Target, basic phospholipase A2 BP-II from Protobothrops flavoviridis: SLVQLWKMIFQETGKEAAKNYGLYGCNCGVGRRGKPKDATDSCCYVHKCCYKKVTGCNPKMDSYSYSWKNKAIVCGEKNPPCLKQVCECDKAVAICLRENLGTYNKKYTIYPKPFCKKADTC

Starting design, a 66-residue minibinder: NNGRPPTRAERRRIMRQIEATIARLEEIAAILNIQAGQLTERQRRALEDERDRLFDRLIRLMMALQ

Here is the predicted structure of the unmutated complex.
Amino acid sequence: SLVQLWKMIFQETGKEAAKNYGLYGCNCGVGRRGKPKDATDSCCYVHKCCYKKVTGCNPKMDSYSYSWKNKAIVCGEKNPPCLKQVCECDKAVAICLRENLGTYNKKYTIYPKPFCKKADTC
Amino acid sequence: NNGRPPTRAERRRIMRQIEATIARLEEIAAILNIQAGQLTERQRRALEDERDRLFDRLIRLMMALQ
């Protein structure tokens, strides 16, 4: 679910997701898609593509099972296949965002959608 | 909070509020960055204050989903 994604982002990056990633670049945030501005934005682009492969559940509304073990996200083995896919998509973006904190650019934190060029297909 | 998790219907309503809040933030971002030269200082400040309140609202809405 969206709340679990935001929690994973905080667990990996230490940053509150709504303020720091809710409107970032062209792909970070609900309803955002475009040509990525930087590596952080590319994480979110890949995440949107990851969700497009998911059928049979609602990634934003449906809750999966996961745990935080030894400072790592572990998706639950008991998840239905669709929700396992969603959990793995969310885990991947949270890690990707952490890995790219070094180039996080404040000028993209609240980026206007009209400045975004059309995204390539996944 | 009440200590009771929200129902699926309540979560759906909260999600719609989150989406509406994000939509207004998108609109404010466009105004502040594209039409900045057409704003008085008072208008600009009012939009920035609304933006800050909307981020606080997003945090509260996310807490309500738990």

The site runs from target L2, V3 and W6, across A18, K19 and L23, to a largely nonpolar stretch formed by I110, P112, P114 and F115. Target loops bearing V30, R32 and K60 to D62 border it, and the binder lays two helices across this surface. All structures and binding outcomes here are computational estimates, and none has been measured. Each mutant is made from, and compared with, the working design, meaning the best sequence so far.

Carrying F to Q at position 55, the binder is predicted to bind worse than the starting design. F55, in helix 2, rests against target A18, K19, L23 and I110. The mutant cannot be placed reliably, but a polar amide is probably a poor substitute for a ring on this mostly hydrocarbon surface.

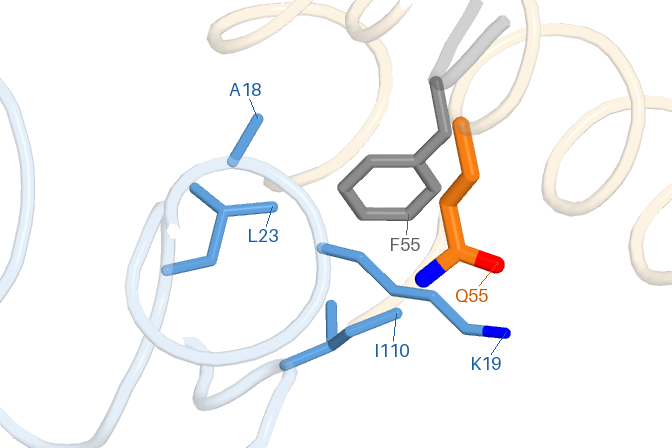
F to Q at position 55, with the old side chain in gray, the new one in orange and target A18, K19, L23 and I110 in blue. Dashes in these pictures mark polar contacts in a single prediction; only those that persist from model to model count as bonds in the text.

As a result of L to F at position 25 and Q to R at position 66, predicted affinity decreases. L25 in helix 1 normally meets target L23, and the terminal Q66 meets target V3. With no dependable model of the mutant complex, the loss cannot be assigned to either mutation.

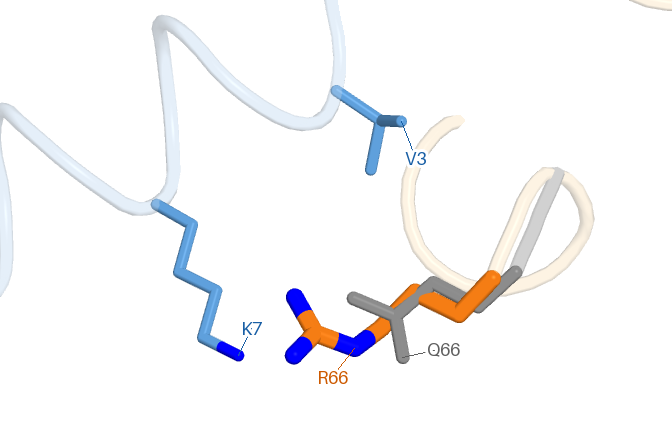
Q to R at position 66 near target V3 and K7, with the mutant laid onto the earlier design's pose.

The mutation N to A at position 33 greatly strengthens the modelled interaction. N33, in helix 1, touches target P112, whereas alanine lies against both P112 and F115, and binder A30 gains contact with target P114. A small, helix-favoring side chain plausibly lets this end of the helix settle against the nonpolar rings. This mutant becomes the working design.

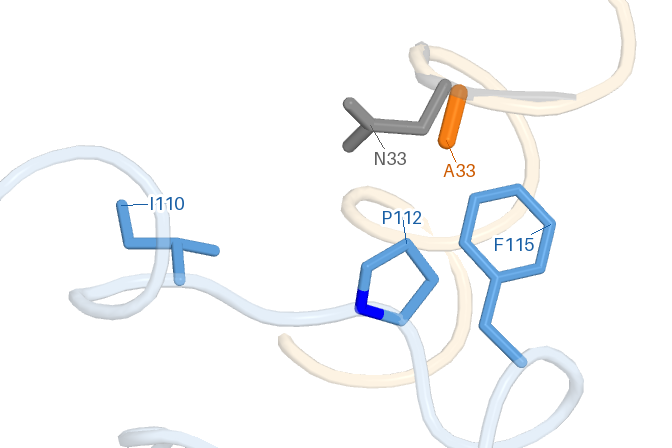
N to A at position 33, with target I110, P112 and F115.

With A to Y at position 33, predicted binding suffers badly. Tyrosine still reaches target P112 and F115, but binder A30 parts from target P114, suggesting that the bulky ring holds the helix away.

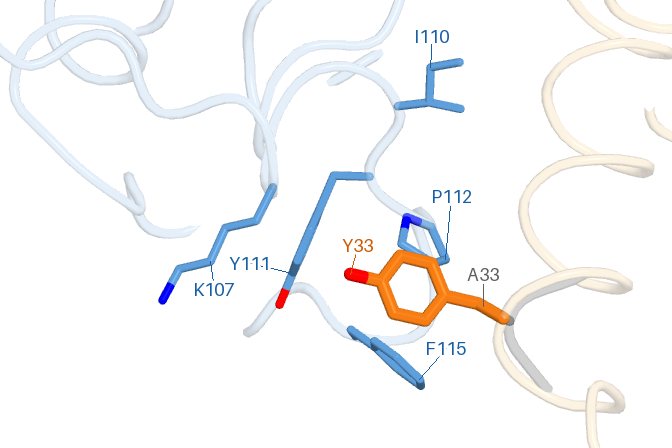
A to Y at position 33, with target K107, I110, Y111, P112 and F115.

For L to R at position 25, computed binding deteriorates sharply relative to the working design. Leucine offers a hydrophobic partner to target L23. The mutant's placement is uncertain, though a positive charge is likely unwelcome against a nonpolar residue on an already basic protein.

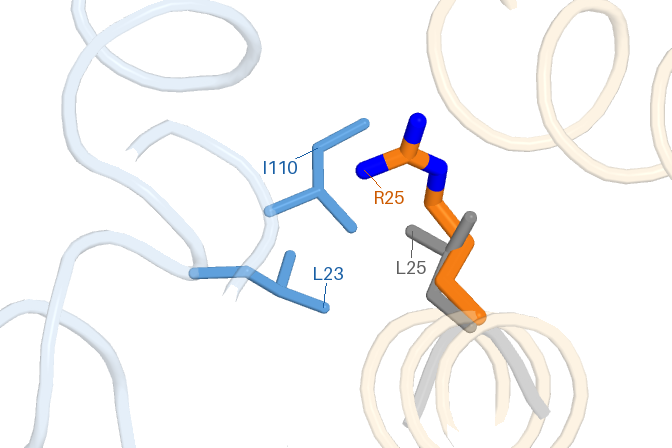
L to R at position 25 near target L23 and I110, with the mutant laid onto the earlier design's pose.

Carrying A to M at position 33, the binder is expected to bind far worse than the working design. Methionine keeps the contacts with target P112 and F115, so the contacts alone do not explain the drop. Taken with asparagine and tyrosine, it suggests that there is little room here, even for a flexible nonpolar chain.

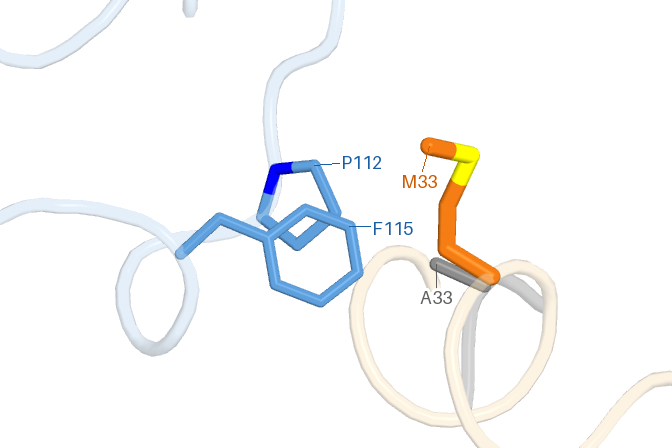
A to M at position 33, with target P112 and F115.

As a result of Q to Y at position 66, predicted affinity falls steeply. Glutamine, just beyond helix 2, lies against target V3. An aromatic ring might seem a reasonable partner for valine, but the mutant yields no trustworthy arrangement, and the cause remains open.

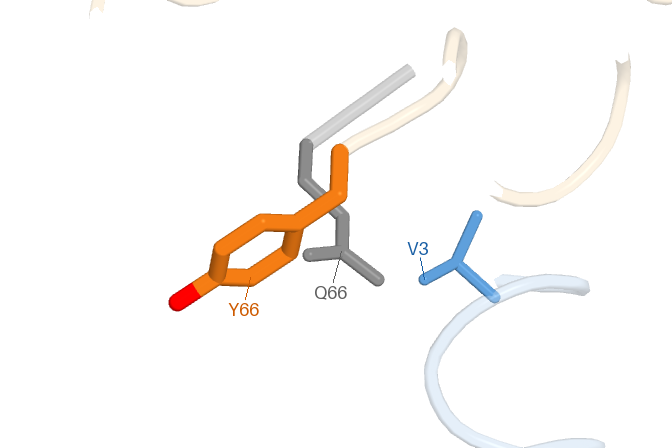
Q to Y at position 66, with target V3.

The mutation M to V at position 15 weakens the modelled interaction. From helix 1, methionine spans target L2 and M61, while valine reaches only M61. Elsewhere, binder R12 and I18 pick up target M61 and L2, respectively, and binder E26 shifts its packing from target K113 to R32. These adjustments apparently do not make up for a shorter, branched side chain.

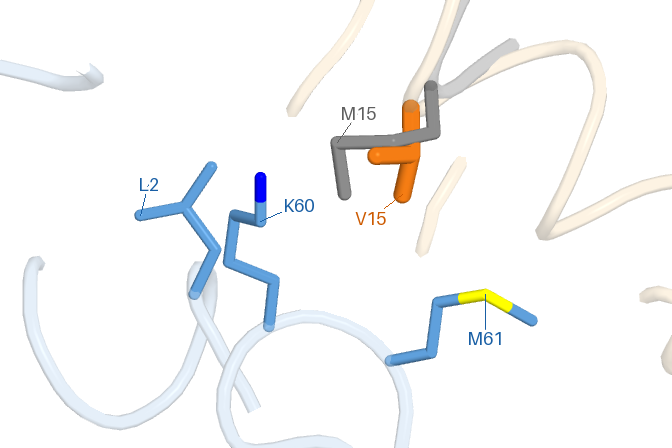
M to V at position 15, with target L2, K60 and M61.

With R to K at position 11 and E to D at position 26, both in helix 1, predicted binding improves. Position 11 only grazes target M61 before and after. The shorter aspartate gives up contact with target L23, keeps the salt bridge to target R32 and adds one to target K113. That charge pairing is a plausible source of the gain, although neither mutation is tested alone. Both enter the working design.

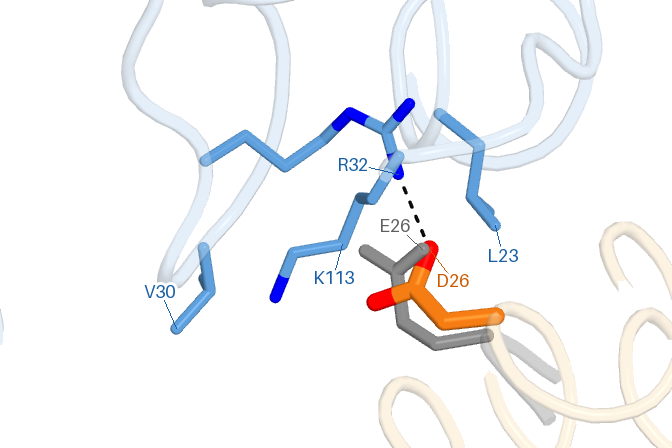
E to D at position 26, with target L23, V30, R32 and K113.

For F to W at position 55, computed binding deteriorates greatly. Tryptophan covers the same target residues, A18, K19, L23 and I110, but binder I59 loses touch with target E16. The larger ring may disturb the seating of helix 2, so aromatic character alone seems insufficient.

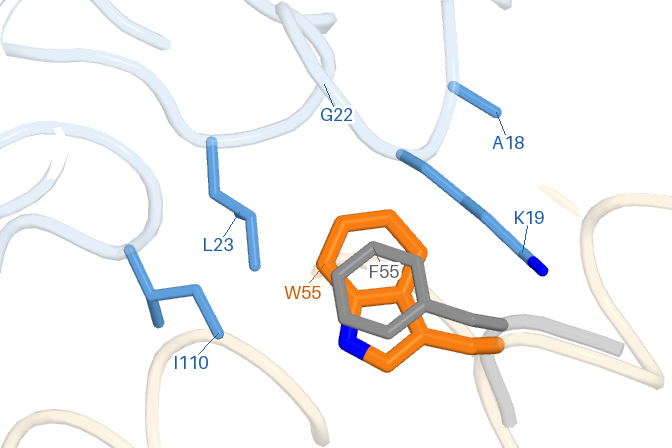
F to W at position 55, with target A18, K19, G22, L23 and I110.

Carrying L to P at position 25, the binder is predicted to bind far worse than the working design. Contact with target L23 almost vanishes, although binder R51 comes to rest on target I110. Proline lacks both leucine's reach and a backbone amide hydrogen, so it probably sacrifices packing and strains helix 1 as well.

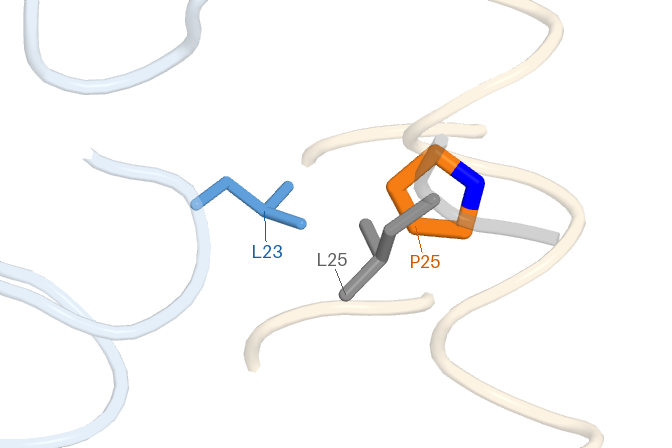
L to P at position 25, with target L23.

As a result of L to V at position 58, expected affinity decreases. This helix 2 residue exchanges its contact with target A18 for one with target W6. The exchange is not obviously harmful, and valine's smaller volume or lower helix propensity may matter more.

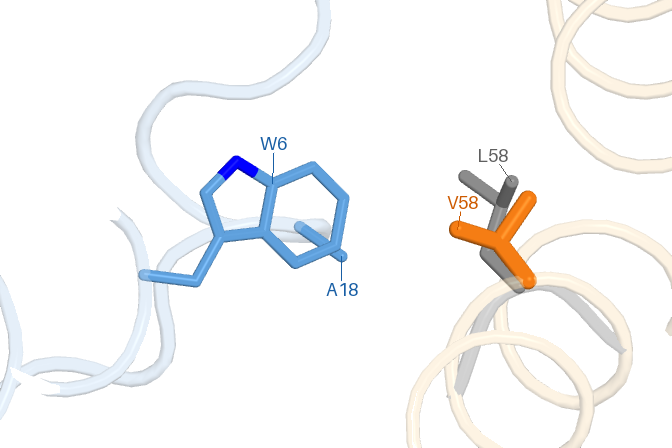
L to V at position 58, with target W6 and A18.

The mutation K to Y at position 11 greatly weakens the modelled interaction. Where lysine scarcely reaches target M61, tyrosine lies against it and forms a hydrogen bond to the backbone of target K60. These apparently favorable contacts leave the loss unexplained, a reminder that added contacts need not improve a design.

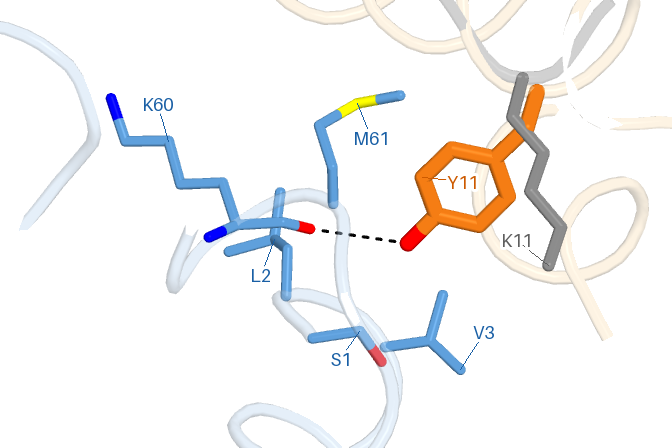
K to Y at position 11, with target S1, L2, V3, K60 and M61.

With E to F at position 19 and F to V at position 55, predicted binding suffers severely. In helix 1, binder E19 forms a salt bridge with target K60, which phenylalanine replaces with packing against target V30 and K60. Valine at 55 merely brushes target K19 and I110. Binder R51 gains target I110, but binder I34 and I59 lose target F115 and E16, respectively. Both the missing charge pair and the underfilled central patch could contribute.

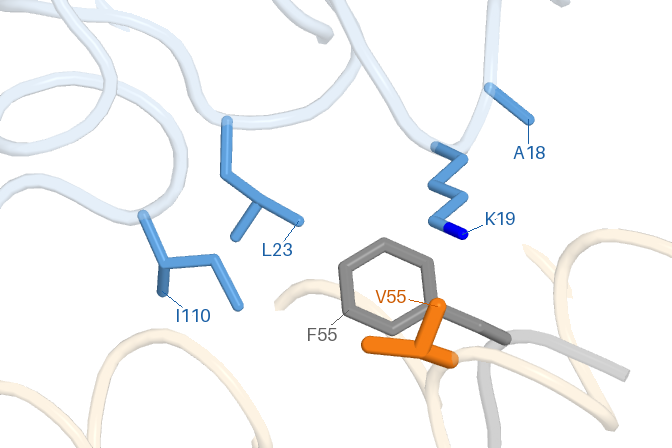
F to V at position 55, with target A18, K19, L23 and I110.

For A to Y at position 30, computed binding deteriorates relative to the working design. Either side chain meets target P114 from helix 1, so the contacts offer no clear cause. As at position 33, a close approach may favor the smaller residue.

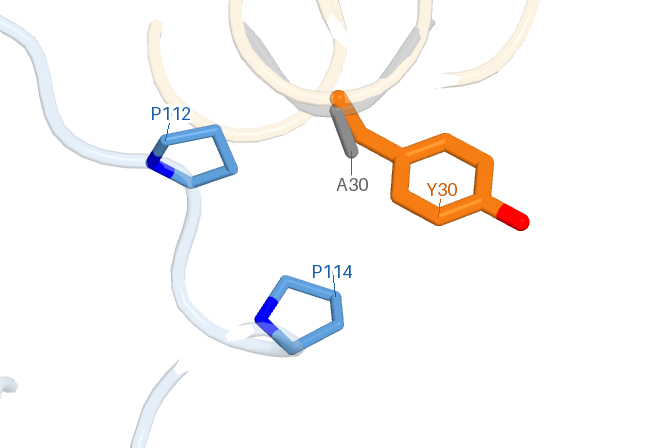
A to Y at position 30, with target P112 and P114.

Carrying E to K at position 19 and I to V at position 34, the binder is expected to bind worse than the working design. The charge reversal removes the salt bridge to target K60 and leaves a lysine that only skims target V30. At the end of helix 1, valine keeps target P114 but no longer reaches F115. Either loss could be responsible.

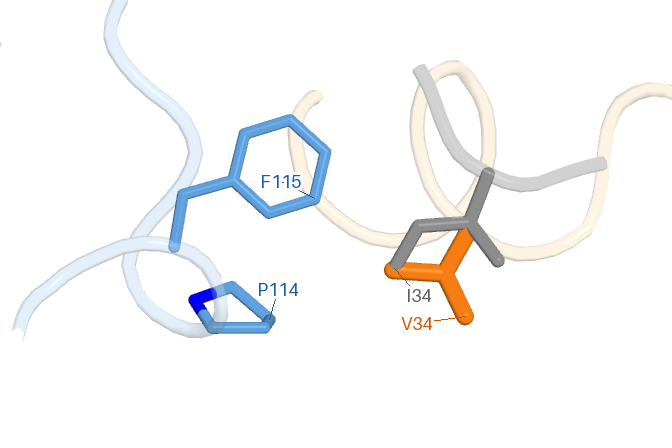
I to V at position 34, with target P114 and F115.

As a result of M to V at position 62, predicted affinity increases. Valine, in helix 2, retains methionine's contacts with target L2, V3 and W6. Binder K11 gains a hydrogen bond to the backbone of target M61, and binder I59 moves from target E16 to A18, while binder M15 and L58 release target L2 and A18, respectively. The compact side chain may let the helices seat more favorably, and the mutation is kept.

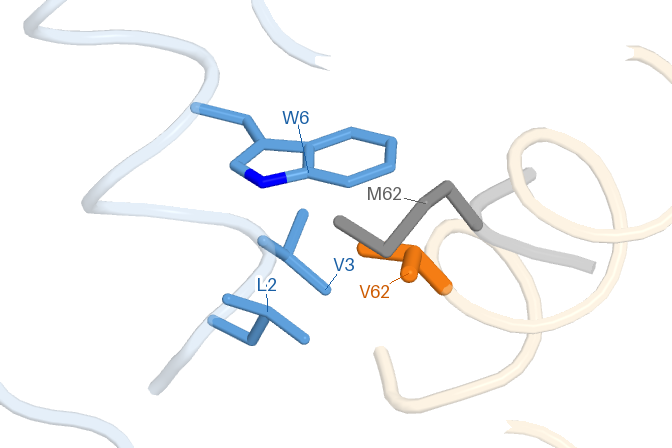
M to V at position 62, with target L2, V3 and W6.

The best design of the series, predicted to bind far better than the start, combines A33, K11, D26 and V62: NNGRPPTRAEKRRIMRQIEATIARLDEIAAILAIQAGQLTERQRRALEDERDRLFDRLIRLVMALQ

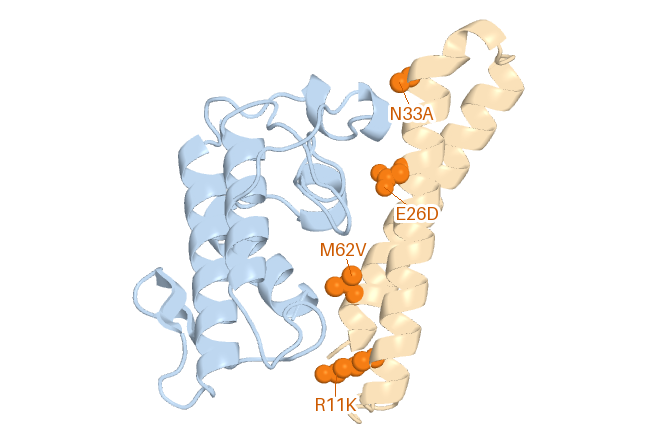
The final complex, with the target in pale blue, the binder in pale orange and side chains that differ from the start as orange spheres.

Against this target, the predictions favor closely fitted nonpolar side chains bordered by complementary charges. At the center, they favor phenylalanine at binder position 55, against target A18, K19, L23 and I110, and leucine at 25, against target L23. Facing target P112, P114 and F115, they favor alanine at 30 and 33, with isoleucine retained at 34. Around target L2, V3 and W6, valine is preferred at 62, leucine at 58 and glutamine at 66, while methionine at 15 covers target K60 and M61. Acidic residues appear to suit the basic rim, with aspartate at 26 pairing with target R32 and K113 and glutamate retained at 19, although that evidence comes only from paired mutations. The predictions disfavor bulky residues at 30 and 33, glutamine or tryptophan at 55, arginine or proline at 25, valine at 15 or 58, and tyrosine at 11 or 66.